Designing a minibinder against CsgE

The target was the curli production assembly/transport component CsgE from Vibrio.

Target sequence: MENGQQLESNDSLNLNDVNGLIIDRTMTGIGSNFYTEFSKYMNESQPDLNENFTVKERATASQGSIITVWHSQKVVYRTTLSPGARQAREKAQAAVATVSNYLLRWKIERLYSDTFDLDHDELQ

Starting binder sequence: SRLRELRDEAQEAYNELDQEYPAVAARVMATGDPEDIRLLREMAGRFAFLDGRLDRLEEEIARQ

Predicted complex (target, then binder):
Amino acid sequence: MENGQQLESNDSLNLNDVNGLIIDRTMTGIGSNFYTEFSKYMNESQPDLNENFTVKERATASQGSIITVWHSQKVVYRTTLSPGARQAREKAQAAVATVSNYLLRWKIERLYSDTFDLDHDELQ
Amino acid sequence: SRLRELRDEAQEAYNELDQEYPAVAARVMATGDPEDIRLLREMAGRFAFLDGRLDRLEEEIARQ
Repeated sequence: MENGQQLESNDSLNLNDVNGLIIDRTMTGIGSNFYTEFSKYMNESQPDLNENFTVKERATASQGSIITVWHSQKVVYRTTLSPGARQAREKAQAAVATVSNYLLRWKIERLYSDTFDLDHDELQ
Repeated sequence: SRLRELRDEAQEAYNELDQEYPAVAARVMATGDPEDIRLLREMAGRFAFLDGRLDRLEEEIARQ
């Protein structure tokens, strides 16, 4: 008789407890290049990353793809990608700078509105 | 390209804020100066405004 199905630690460790993920939702080779560079530079600049981000890609009528980087339900970086690996890397680096500043704002806003900057507040 | 020019202008304003914010935040973290805290609040509002404007401009561009 097995009831180990009740809850893997996965449910308690679920999305809310698993932090520092950069989720890939890109669809093209150029989008994947952006994701790879973004993830690499994010991990280098934010080794203690506690928040999850998602990289999404949408086609446009004329300019290739729109890349968005999301925190929860909020877009924190947006750019267009044209063909070209150099452009993808440069835009990934710009994205890391923007997302890093967003994280700083996120922390200050929480500190500012309250002393909620405790461990269990990270996933509000 | 009119919509794209507006989008580029809004993006540039966003990037300028992005360049200024870390220095102000560093001062707040180091000293807690009430004027710098007020400045951070003001900048947060400007970020929110530009986020919304960029979202709308993207929708308008996509409709073309």

All structures and binding changes here were computed, not measured.

Trial 1. The replacement I37L was computed to be highly favorable. The starting binder had no reliable placement on the target, whereas the variant settled with L37, in its second helix, against target Y112, T115 and F116. Leucine suits a helix better than isoleucine, and its shape may also have fitted this largely aromatic patch better. This variant became the template, the design on which further replacements were made.

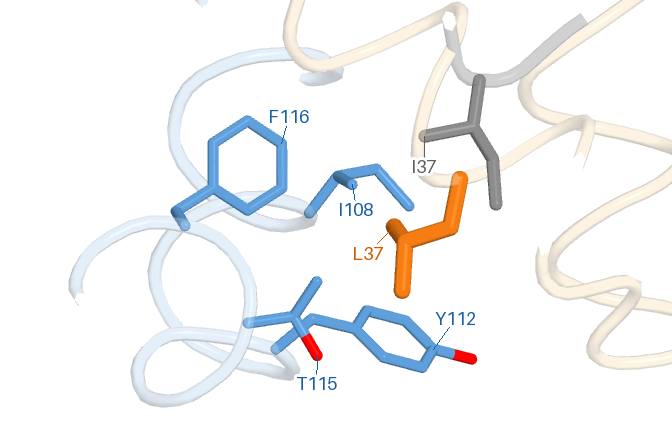
I37L beside target I108, Y112, T115 and F116, with the old side chain in gray, the new one in orange and target residues in blue. Each close-up shows one of several predicted models, with close polar atoms joined by dashes; a bond that most other predictions lack is treated as absent in the text.

Trial 2. With M29A, predicted affinity decreased sharply. M29, in the binder's first helix, had rested against target I108 and L111, and with alanine the binder could no longer be placed reliably. A methyl group was probably too short to reach these hydrophobic residues. The template kept M29.

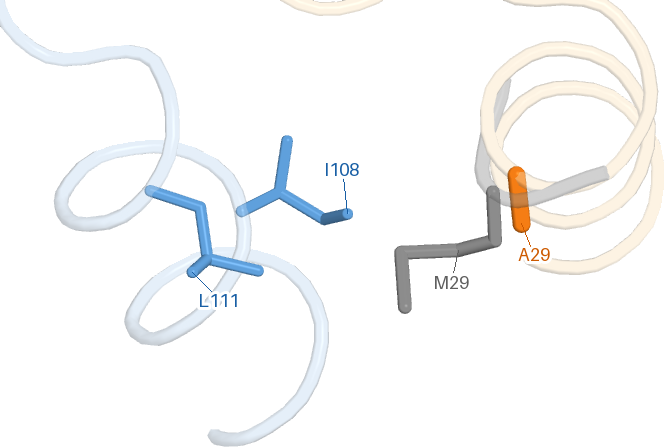
M29A laid onto the template's pose, near target I108 and L111.

Trial 3. R41F was expected to reduce affinity. In the binder's second helix, R41 had touched target F116 and formed a salt bridge with target D119. Phenylalanine contacted both but could not pair with the charge, and a bulky nonpolar ring beside a carboxylate may have been costly. It was not kept.

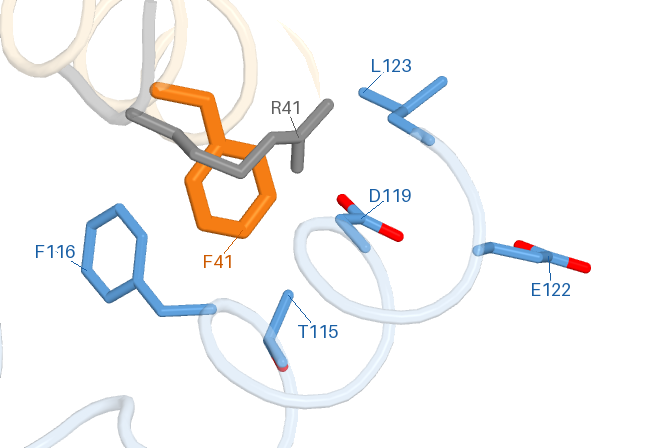
R41F near target T115, F116 and D119.

Trial 4. R41A left predicted affinity about the same. Alanine also gave up the bridge to target D119, but it still touched target F116, and binder A44 now did too. The bridge therefore seemed dispensable, suggesting that its loss alone had not caused phenylalanine's penalty. The template stayed unchanged.

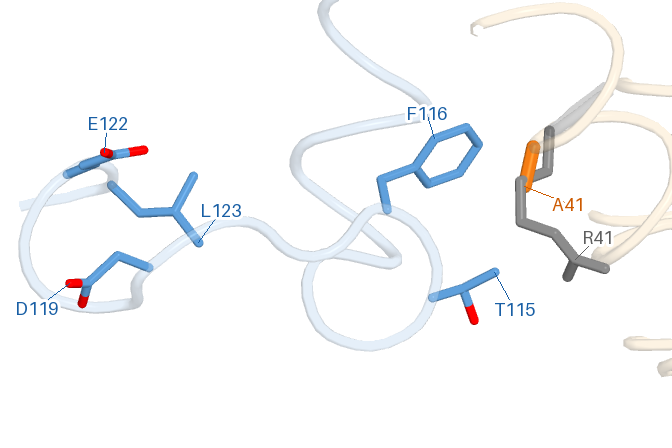
R41A near target T115, F116 and D119.

Trial 5. The R41K/A44K variant was predicted to bind more tightly. Binder K41 traded arginine's contacts for a salt bridge with target D117, and it lay against target T115, hydrogen bonding to its backbone. One helical turn along, A44 had only grazed target E109, whereas K44 formed a salt bridge with it and also reached target F116. Lysine's long nonpolar stem and charged tip plausibly suited this mixed aromatic and acidic surface. Neither replacement was tested alone, and both entered the template.

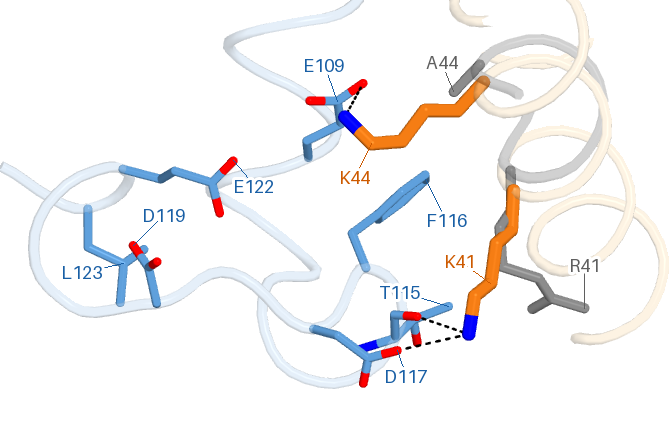
R41K/A44K among target E109, T115, F116, D117 and D119.

Trial 6. Predicted affinity increased greatly with E58F. Near the end of the binder's second helix, glutamate had leaned on target R78, while phenylalanine covered target I66, R78 and T79. Binder D51 also gained a salt bridge to target R78, binder L54 met that same arginine, and binder I61 reached target Q63. The ring probably buried more of the target's strand surface and helped seat the surrounding helix. F58 was carried forward.

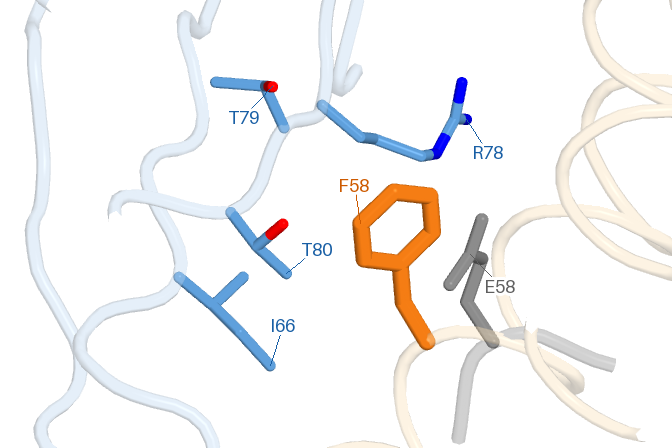
E58F beside target I66, R78, T79 and T80.

Trial 7. R4K was computed to be neutral. Near the start of the binder's first helix, lysine preserved arginine's hydrogen bond to target Q63, as another long donor might. Binder L40 lost contact with target F116 at no evident cost. The template retained R4.

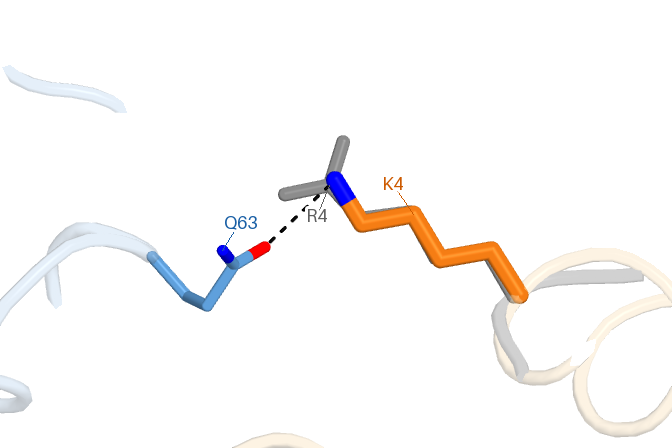
R4K near target Q63.

Trial 8. R4A/L37F was expected neither to help nor to hurt. Alanine dropped the hydrogen bond to target Q63, F37 kept leucine's contacts with target Y112 and T115, and binder K41 gained contact with target F116. Position 37 apparently had room for a larger hydrophobic group, but neither replacement was adopted.

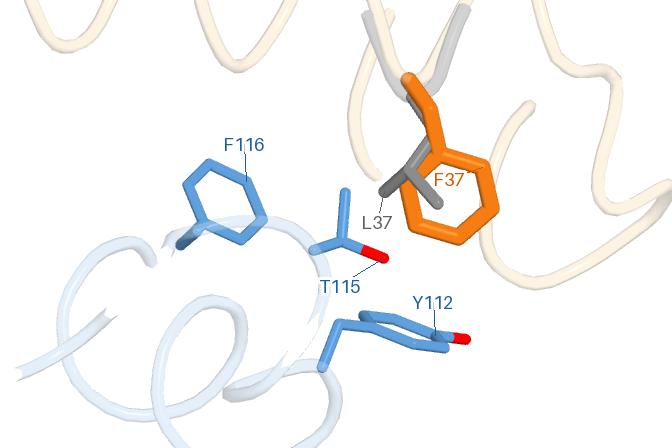
L37F beside target Y112, T115 and F116.

Trial 9. With R4H/I61V, predicted affinity hardly moved. Histidine lost the hydrogen bond to target Q63, and valine left that glutamine too, only brushing target I66 and T80. Binder Q64 let go of target S62 and Q63, while binder A62 formed a backbone hydrogen bond with target A61. The binder's ends seemed able to rearrange cheaply. The template stayed as it was.

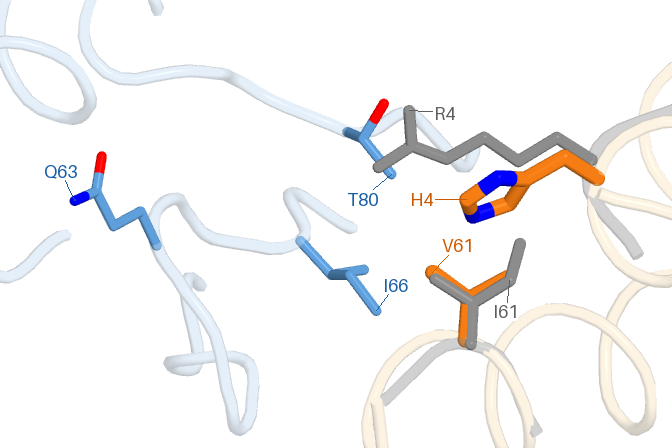
R4H/I61V near target Q63, I66 and T80.

Trial 10. A10V made no appreciable difference to computed binding. Neither alanine nor valine at this position in the binder's first helix touched the target consistently, so the added hydrophobic surface presumably had no partner. It was not carried forward.

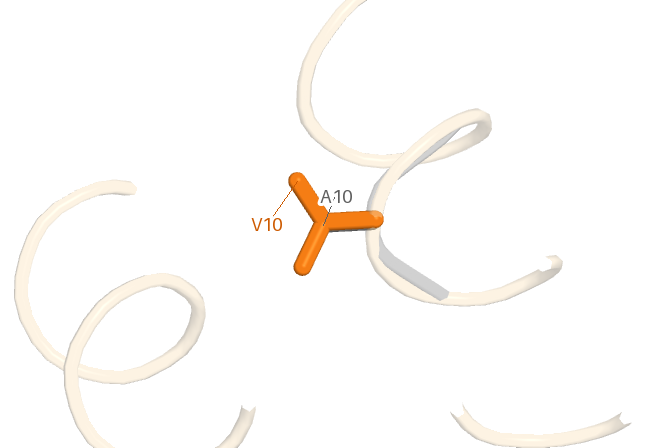
A10V, with no target residue close enough to be drawn.

Trial 11. Y14H/L40Y was computed to be strongly unfavorable. Binder Y14 had hydrogen bonded to target R105, whereas the shorter histidine merely grazed target T98. On the binder's second helix, position 40 switched from target F116 to I108. Binder D18 lost its salt bridge to target R105 and instead hydrogen bonded to target T98 and N101, while binder P22 left target L104. Disrupting the polar network around that arginine was a plausible cause, though the blame could not be divided between the replacements. Both were discarded.

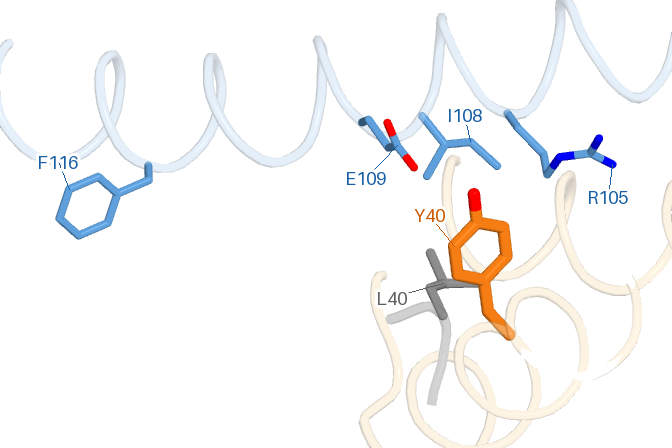
L40Y near target R105, I108, E109 and F116.

Trial 12. The P22A variant was predicted to bind about as tightly as the template. Proline in the binder's first helix had sat against target L104, which alanine scarcely reached. Binder Y21, A25 and L40 lost contact with target L104, I108 and F116, respectively, while binder K41 gained the last of these. The contacts did not explain why so much loosening cost so little. P22 remained.

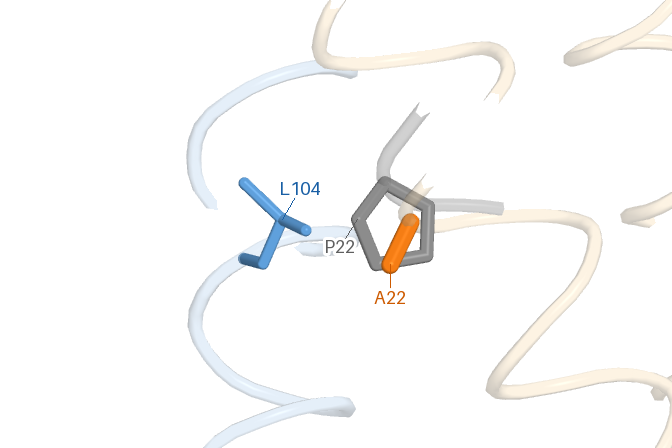
P22A beside target L104.

Trial 13. D55E had essentially no effect on predicted affinity. Aspartate in the binder's second helix had formed a salt bridge with target R78, but the longer glutamate made only glancing contact, and binder L54 also left that arginine. The remaining bridge from binder D51 may have sufficed. The template kept D55.

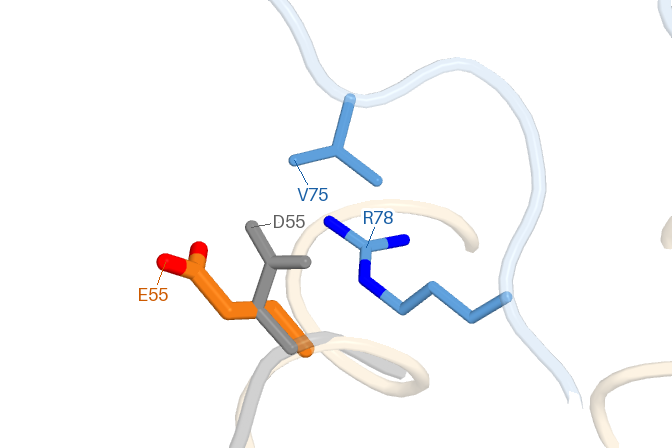
D55E near target V75 and R78.

Trial 14. R4S was expected to leave affinity unchanged. Serine lost the hydrogen bond to target Q63 and found no lasting substitute. Together with the earlier replacements here, this suggested that the bond contributed little, as is common when water can take a partner's place. Serine was not adopted.

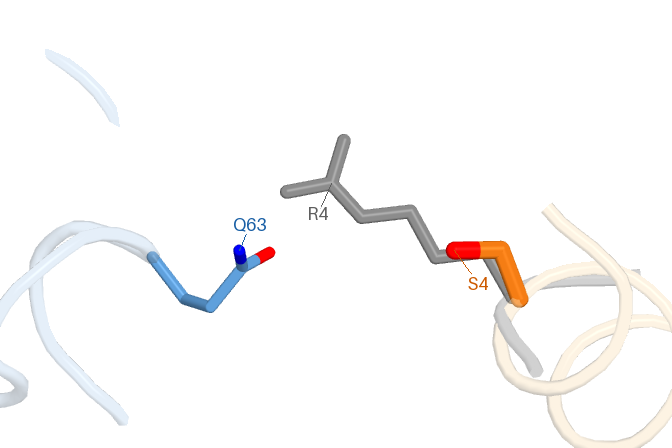
R4S near target Q63.

Trial 15. K44F/F58E was expected to hurt considerably. Binder K44 had engaged target E109 and F116, and binder F58 had covered target I66, R78 and T79, but the variant had no dependable placement. F58E reversed a large predicted gain. Yet the design from trial 5 had docked with E58 and differed from this one only at position 44, which implicated phenylalanine there as well. Neither replacement was kept.

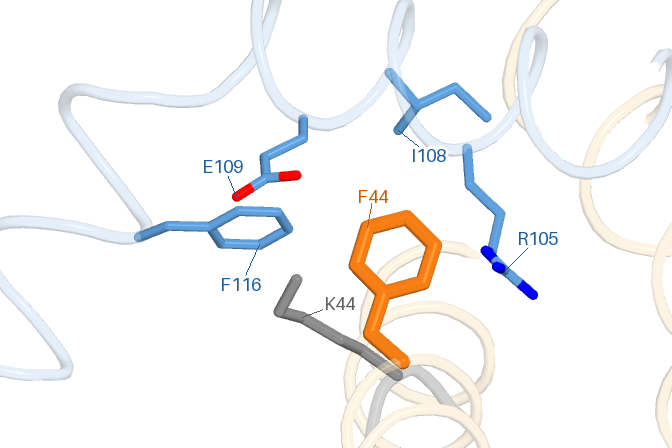
K44F near target R105, I108, E109 and F116.

Trial 16. The R7M/D18Y variant was predicted to bind much more weakly. In the binder's first helix, position 7 only skimmed target T80 before and after. D18 had made a hydrogen bond to target N101 and a salt bridge to target R105, whereas tyrosine simply lay against target N101 and Y102. Binder Y14 also lost its hydrogen bond to that arginine. D18Y was thus the likelier cause, although it was not tested alone. The template was retained.

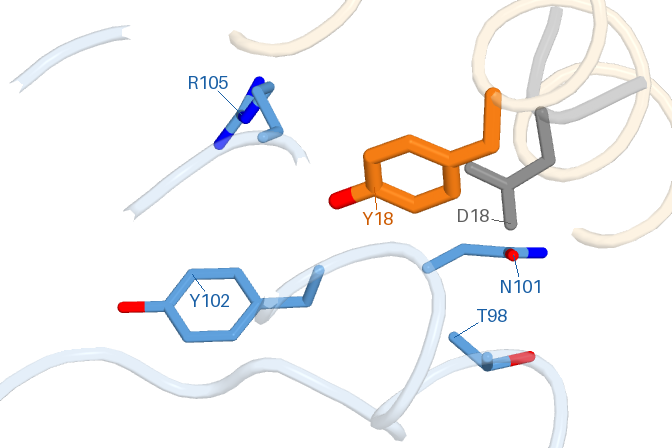
D18Y among target T98, N101, Y102 and R105.

Trial 17. Predicted affinity decreased with K44Y. Tyrosine still touched target E109 and F116, and it hydrogen bonded to the backbone of target R105 and E109, but lysine's salt bridge was gone. Binder L37 and K41 gained contact with target F116 while losing, respectively, contact with target Y112 and the hydrogen bond to target T115. The new contacts apparently could not repay these losses, so K44 stayed.

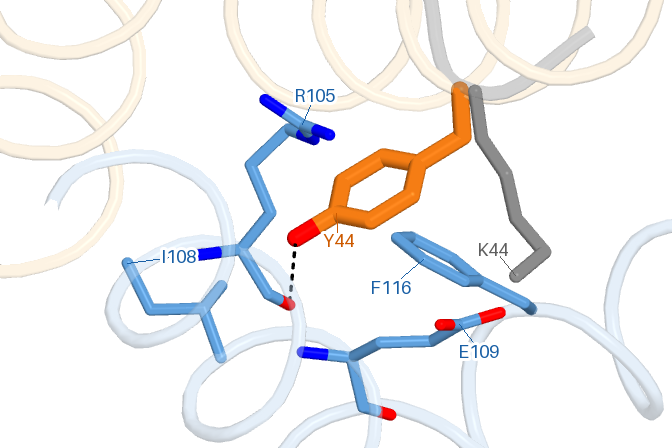
K44Y near target R105, I108, E109 and F116.

The best design was the template from trial 6, carrying I37L/R41K/A44K/E58F. It had a confidently modelled interface and was predicted to bind far more tightly than the starting binder.

Final binder sequence: SRLRELRDEAQEAYNELDQEYPAVAARVMATGDPEDLRLLKEMKGRFAFLDGRLDRLFEEIARQ

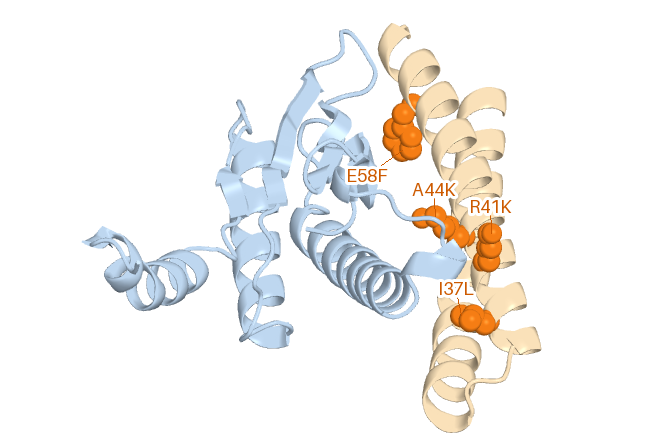
The final complex, with the target in pale blue, the binder in pale orange and the side chains changed by I37L/R41K/A44K/E58F as orange spheres.

The predictions favored hydrophobic anchors at both ends of the interface: a long side chain such as methionine at binder position 29 against target I108, leucine or possibly phenylalanine at 37 against target Y112 and T115, and phenylalanine at 58 over target I66, R78 and T79. They also favored complementary polar groups, with binder K41 and K44 facing target D117 and E109, and binder Y14 and D18 holding target R105, although much of that evidence came from paired replacements. Binder positions 4, 10, 22, 55 and 61 tolerated what was tried. The choices to avoid in the binder, according to the predictions, were alanine at 29, isoleucine at 37, glutamate at 58, aromatic rings at 41 or 44, and replacements that broke up the network around target R105.